The target was a bacterial four helix bundle protein.

Target sequence: MKVKKFEDLDSWKKARELANMIYQLTNQEKFKKDFRLSGQIRDAGGSAMHNIAKGFDAGSDAEFIRFLKISRRSASEVQSQLYLAMDQQYITLTQLQGAYEKATEVKRLINGLITYLRKTKK

Starting minibinder sequence: MTVEEIKEAVELGLYNGSAEAAVKALRELQAELGGSEEDKALAEALYAALKNKSADDEEASEKYYGQLYDLGMKYINQ

Computed backbone of the complex, before any changes:
């Protein structure tokens, strides 16, 4: 199998895209001034990305699954926080939908990877 | 692509958690190895189910993706 490093994982690549979208959204004029919410959603976006990398290098499939679950929960936290950002009028519905769908894509990839690891786990 | 390269593409799609990538490669593998019409229909049904399921529905993902994994490995091991 040709996956040798966490950068080769589609889940990590898509989580990186999500994190970048979150940074772009949180740099908008009104959003960046809300230090608490902008900080929280950036942390959740980064967590979605970084926990995939941590899990890949954790040394066992059981630990990889554990970190993937943390990443998946962080993607859900981003989705929840996007609604709050929209309710405060920091982002538009279109911006919410784009980032929300990216987080959904990350969760689907994580779910498939967890299933794969469970099928090959010994 | 050679049969071996197609087998690698199926396994890579499965490992990446991507039903889309796995089924795309599996269609080619089934064509090369003479896959049954039943197995071709199953692959398409599993893909459709995974496209329609919520990302929050871990049980449905494990059920349908697990079957996709088993189907993919059936043809990889031929």
């Amino acid at each position: 199998m040709k996956v040798k490093k966490f950068e080769d994982l589609d889940s990590w690549k898509k989580a990186r895209e999500l994190a970048n979208m979150i940074y772009q959204l949180t740099n908008q004029e009104k959003f960046k001034k809300d230090f608490r919410l902008s900080g929280q959603i950036r942390d959740a976006g980064g967590s979605a990305m970084h926990n995939i990398a941590k899990g890949f290098d954790a040394g066992s499939d059981a630990e990889f699954i554990r970190f993937l679950k943390i990443s998946r929960r962080s993607a859900s936290e981003v989705q929840s926080q996007l609604y709050l950002a929209m309710d405060q009028q920091y982002i538009t519905l279109t911006q919410l939908q784009g980032a929300y769908e990216k987080a959904t894509e990350v969760k689907r990839l994580i779910n498939g990877l967890i299933t794969y690891l469970r099928k090959t786990k010994k | 692509m050679t049969v071996e390269e197609i087998k690698e593409a199926v396994e890579l799609g499965l490992y990446n958690g991507s039903a889309e990538a796995a089924v795309k490669a599996l269609r080619e593998l089934q064509a090369e190895l003479g896959g049954s019409e039943e197995d071709k229909a199953l692959a398409e049904a599993l893909y459709a189910a995974l496209k329609n399921k919520s990302a929050d529905d871990e049980e449905a993902s494990e059920k349908y993706y697990g079957q996709l994994y088993d189907l993919g490995m059936k043809y990889i091991n031929q």

All structures and binding effects described here were predicted by computation, and none was measured.

## Step 1: Met73 to Phe

Changing binder Met73 to Phe, in helix 4, was predicted to be helpful. The methionine had made no consistent contact with the target, whereas the phenylalanine lay against target Tyr116. A rigid aromatic ring probably covered that tyrosine better than a flexible chain could. This design became the template, the running best on which further substitutions were made.

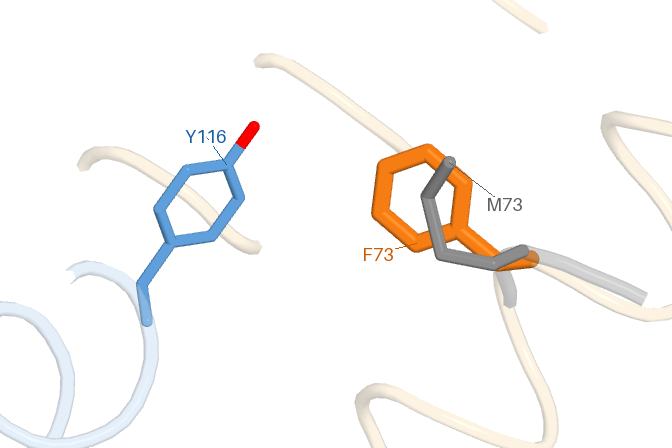
Binder Met73 to Phe beside target Tyr116, with the old side chain in gray, the new one in orange and the target in blue. Dashes in these pictures mark polar contacts in a single prediction; the description keeps to bonds found in a majority of the models.

## Step 2: Leu14 to Arg

Leu14 to Arg, in binder helix 1, was expected to hurt badly. Leucine had rested against target Tyr116, but with arginine the binder could not be placed reliably, so its contacts were unknown. A long, charged side chain may have been a poor match for this nonpolar contact. The template kept Leu14.

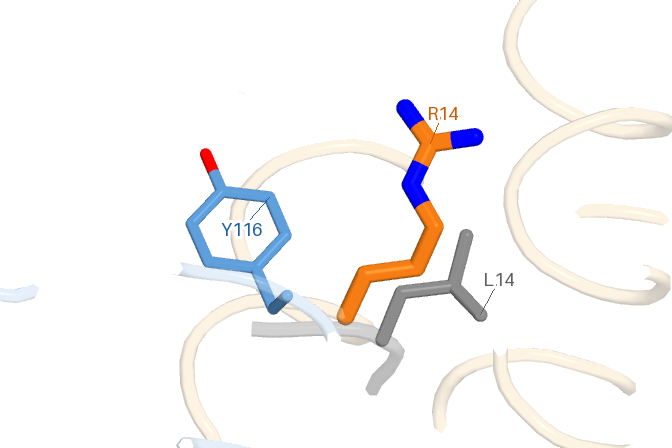
Binder Leu14 to Arg, shown with target Tyr116.

## Step 3: Ala55 to Trp

In the binder loop before helix 4, Ala55 to Trp was computed to be strongly unfavorable. Alanine had sat against target Lys107 and hydrogen bonded through its backbone to target Asn111. Tryptophan did neither and only grazed target Arg108.

Elsewhere, binder Glu8 gained a salt bridge to target Lys2, and binder Ser61 gained hydrogen bonds to target Thr115 and the Asn111 backbone. These changes suggested that the bulky ring had shifted the binder. The substitution was dropped.

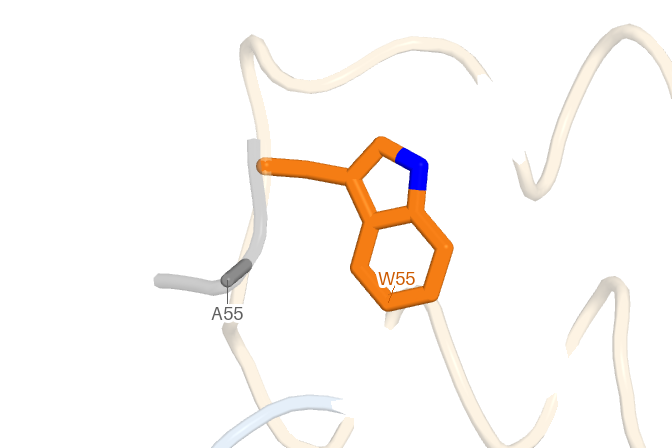
Binder Ala55 to Trp, with the old binder laid onto the new pose and no target residue near enough to draw.

## Step 4: Tyr65 to Gln

Replacing Tyr65 with Gln in binder helix 4 was predicted to be harmful. Both side chains touched target Gly112 and Thr115, but the variant lost the salt bridge from binder Glu58 to target Arg118. Glycine leaves a shallow hollow on a helix, and a broad ring probably filled it better than a narrow, polar amide. Tyr65 stayed.

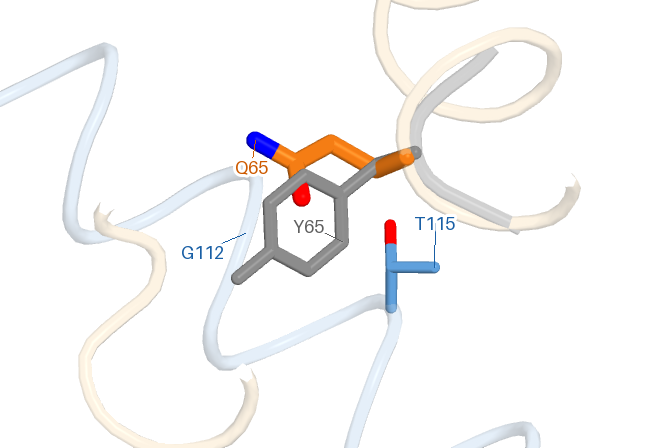
Binder Tyr65 to Gln, with target Gly112 and Thr115.

## Step 5: Glu62 to Leu

Glu62 to Leu, also in binder helix 4, was expected to hurt considerably. Glutamate had formed a salt bridge with target Arg118, while leucine leaned on target Asn111 instead. Binder Ala55 and Ser61 lost their contacts with that asparagine, and binder Glu58 lost its own bridge to target Arg118.

New contacts from binder Glu58 to target Arg72 and from binder Tyr65 to target Asn111 did not compensate. The likely cost was lost charge pairing together with disruption around the asparagine. The template retained Glu62.

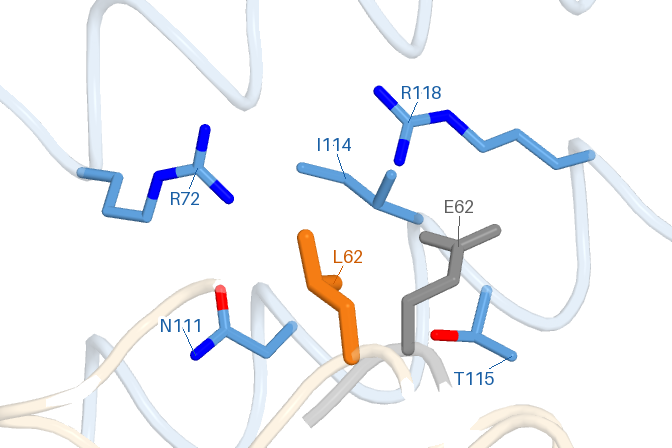
Binder Glu62 to Leu among target Arg72, Asn111, Ile114, Thr115 and Arg118.

## Step 6: Gly17 to Met

Gly17 to Met, in the binder loop after helix 1, was computed to be highly unfavorable. Glycine had lightly brushed target Arg108, Leu109, Gly112 and Leu113, and the variant gave no trustworthy binding arrangement. The loop may have passed too close to the target helix to admit a long side chain. Gly17 was kept.

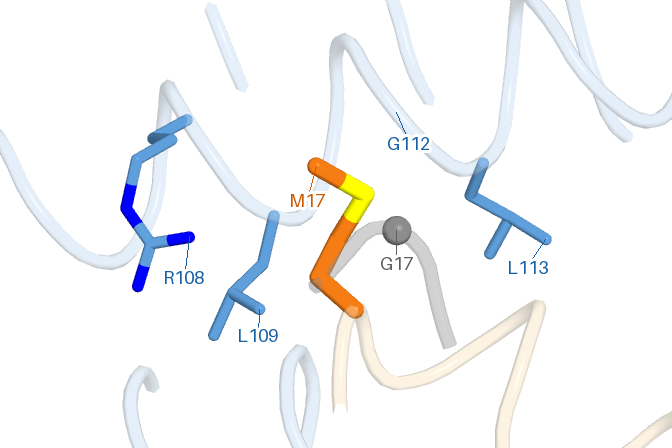
Binder Gly17 to Met, with target Arg108, Leu109, Gly112 and Leu113.

## Step 7: Leu14 to His

The substitution of Leu14 to His in binder helix 1 was predicted to be very harmful. Histidine still met target Tyr116, as leucine had, although binder Tyr69 lost contact with target Thr120. Together with the arginine result, this suggested that the position needed a nonpolar side chain of suitable shape, and that simply reaching the tyrosine was not enough. The template was unchanged.

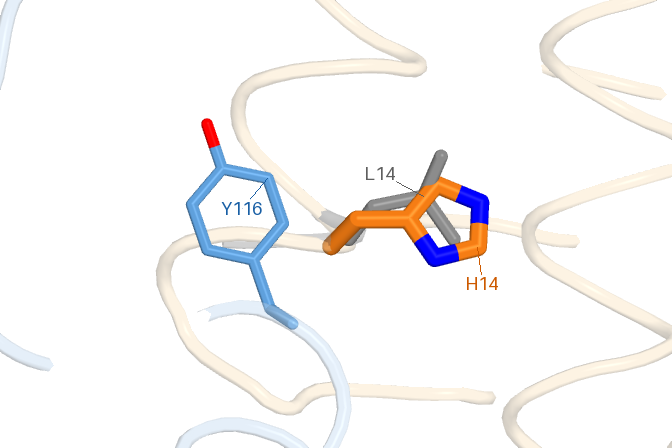
Binder Leu14 to His next to target Tyr116.

## Step 8: Glu58 to Tyr

Glu58 to Tyr, near the start of binder helix 4, was expected to help. Glutamate had made salt bridges with target Arg72 and Arg118. Tyrosine gave these up and lay against Arg72. An aromatic ring can make broad contact with arginine, which may have been worth more here than charge pairs competing with water. Tyr58 entered the template.

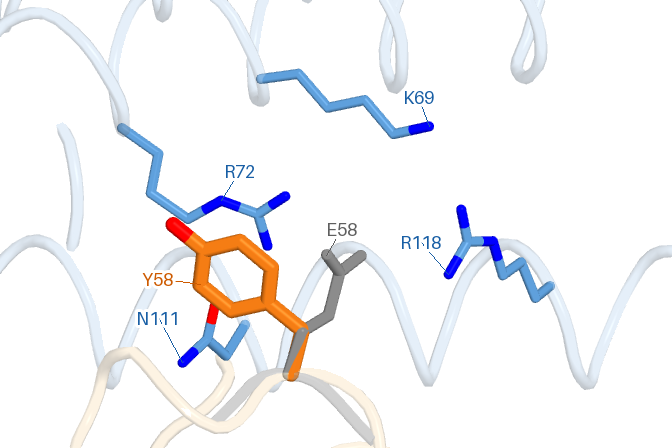
Binder Glu58 to Tyr, with target Lys69, Arg72, Asn111 and Arg118.

## Step 9: Tyr58 to Gln

At the same binder position, Tyr58 to Gln was computed to be unfavorable. Glutamine kept the contact with target Arg72 and added a hydrogen bond to it. Nearby, however, binder Ala55 and Ser61 lost their hold on target Asn111, and binder Asp56 lost its salt bridge to target Lys107. The smaller polar group seemed to seat this region less well, and Tyr58 remained.

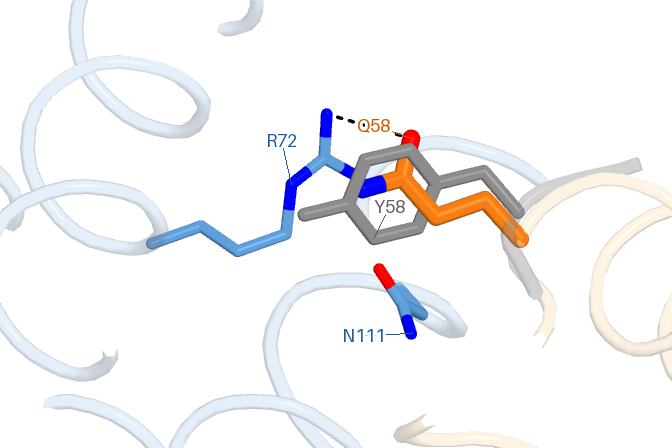
Binder Tyr58 to Gln, with target Arg72 and Asn111.

## Step 10: Asn16 to Gln and Lys53 to Thr

Made together, Asn16 to Gln in binder helix 1 and Lys53 to Thr in the loop after helix 3 were predicted to be helpful. Asparagine had touched target Asp10 and hydrogen bonded to its backbone. The longer glutamine kept those interactions, bonded to the backbone of target Asp8 as well, and reached target Leu9.

Binder residue 53 bonded through its backbone to target Arg108 both before and after. Binder Ala55 gained contact with that arginine, binder Lys51 lost its backbone bond to it, and binder Glu62 settled against target Thr115. Glutamine's reach was a plausible contributor, but neither substitution was tested alone. Both were carried forward.

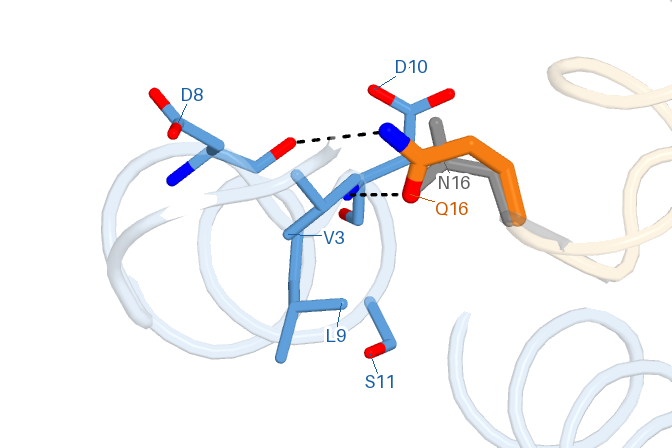
Binder Asn16 to Gln, with target Val3, Asp8, Leu9, Asp10 and Ser11.

## Step 11: Ala55 to Thr

Ala55 to Thr in the binder loop was predicted to be harmless, with no clear gain. Threonine preserved the contacts with target Lys107 and Arg108 and the backbone bond to target Asn111, though binder Leu50 and Thr53 lost their backbone bonds to target Arg108. The site apparently had room for a modest enlargement, if not for tryptophan. The template kept Ala55.

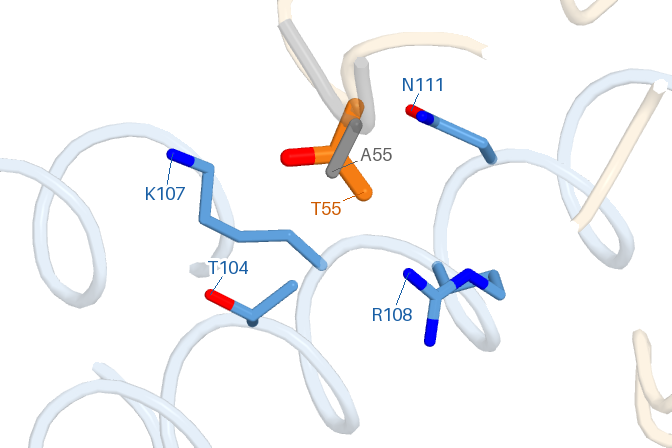
Binder Ala55 to Thr among target Thr104, Lys107, Arg108 and Asn111.

## Step 12: Tyr58 to Lys

Changing Tyr58 to Lys in binder helix 4 was expected to make little difference. Lysine lay along target Arg72 as tyrosine had, despite bringing positive charges close together. Since glutamate and glutamine had both fared worse than tyrosine, nonpolar surface from a ring or a long chain seemed to matter more than complementary charge. Lysine was not adopted.

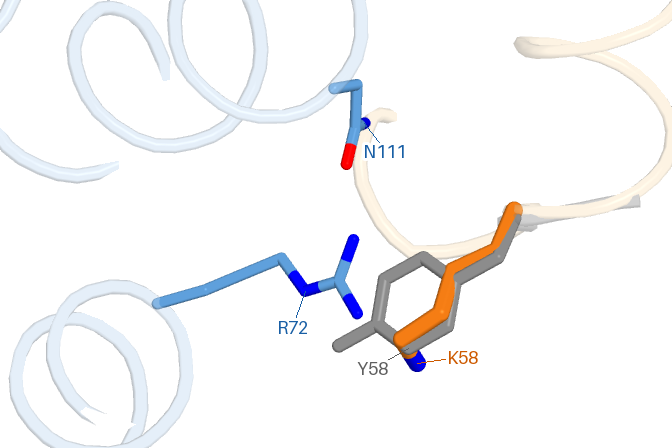
Binder Tyr58 to Lys, with target Arg72 and Asn111.

## Step 13: Gly17 to Met

Tried on the updated template, binder Gly17 to Met was computed to be strongly unfavorable. Where the loop glycine had only skimmed the target, methionine pressed against target Gly112, Leu113 and Tyr116. Binder Tyr65 also gained contact with target Asn111 and a hydrogen bond to the target Arg108 backbone.

In exchange, binder Gln16 came away from target Leu9, and binder Phe73 from target Tyr116. The added side chain probably acted as a wedge, making its own contacts at the expense of better ones. Glycine stayed.

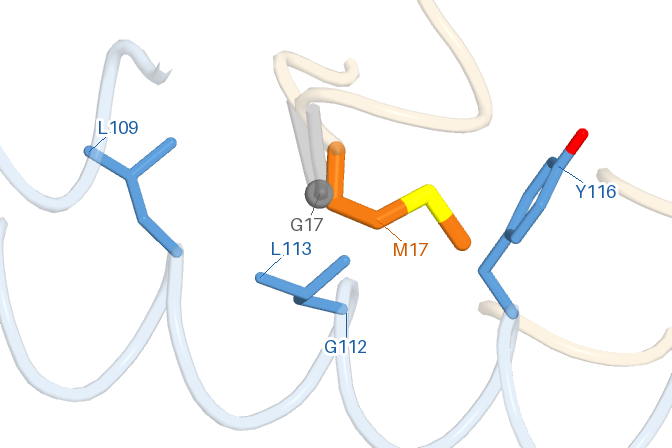
Binder Gly17 to Met, with target Leu109, Gly112, Leu113 and Tyr116.

## Step 14: Lys51 to Tyr

In binder helix 3, Lys51 to Tyr was computed to be roughly neutral. Old and new residues alike made only glancing contact with target Arg108, so this side chain probably contributed little to the interface. The template retained Lys51.

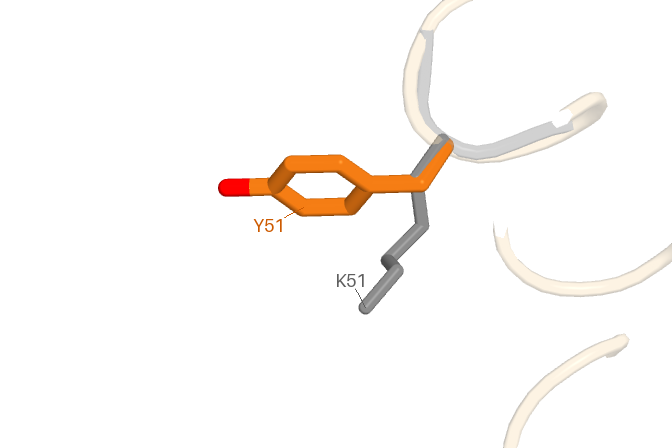
Binder Lys51 to Tyr, with no target residue close enough to draw.

## Step 15: Asp56 to Gln

Asp56 to Gln, in the binder loop before helix 4, was expected neither to help nor to hurt appreciably. Aspartate's salt bridge to target Lys107 gave way to faint contact with target Ser76 and Lys107. That bridge appeared dispensable, perhaps because water could satisfy the charges about as well. Asp56 was left in place.

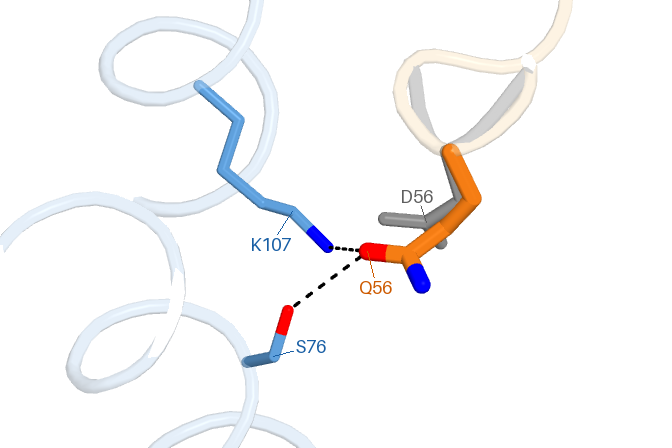
Binder Asp56 to Gln, with target Ser76 and Lys107.

## Step 16: Tyr15 to Phe

Tyr15 to Phe in binder helix 1 was predicted to be harmless but no improvement. Both rings nestled among target Val3, Leu9, Leu113 and Tyr116, and phenylalanine also reached target Met1. The ring, more than its hydroxyl, seemed to be what this hydrophobic patch used. The template kept Tyr15.

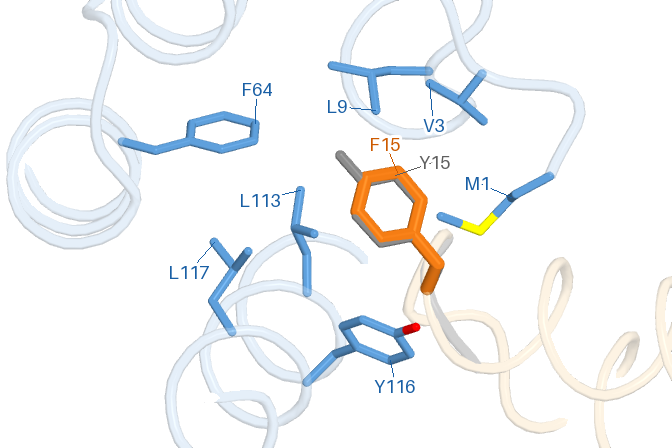
Binder Tyr15 to Phe among target Met1, Val3, Leu9, Phe64, Leu113, Tyr116 and Leu117.

## The final design

The best design was the template from step 10, carrying Asn16 to Gln, Lys53 to Thr, Glu58 to Tyr and Met73 to Phe. It was computed to be far more favorable than the start, and its interface was predicted with confidence.

Final sequence: MTVEEIKEAVELGLYQGSAEAAVKALRELQAELGGSEEDKALAEALYAALKNTSADDYEASEKYYGQLYDLGFKYINQ

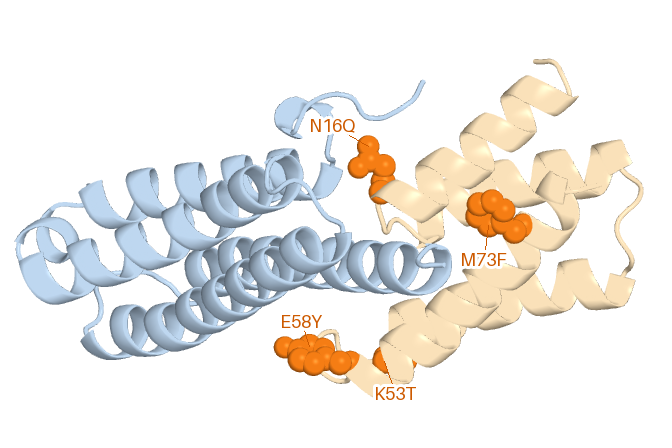
The whole final complex, with the target in pale blue, the binder in pale orange and the side chains that differ from the start as orange spheres.

## What this target wanted from a binder

The predictions favored nonpolar and aromatic cover around target Tyr116, supplied by binder Leu14, Tyr15, Tyr69 and Phe73, with binder Tyr65 lying over target Gly112 and Thr115. Either Tyr or Phe served at binder position 15. At binder position 58, tyrosine or lysine suited target Arg72.

Among polar contacts, they favored keeping binder Glu62 paired with target Arg118, and the backbone of binder residue 55 bonded to target Asn111. Binder Gln16, which bonded to the backbone of target Asp8 and Asp10, was favored in combination with binder Thr53. Binder positions 51 and 56 tolerated the substitutions tried.

The binder changes predicted to be worth avoiding were polar or charged replacements for Leu14, an amide in place of the ring at 58 or 65, leucine in place of Glu62, and bulk where the loops approached the target. There the predictions favored glycine at 17 and a small residue such as alanine or threonine at 55.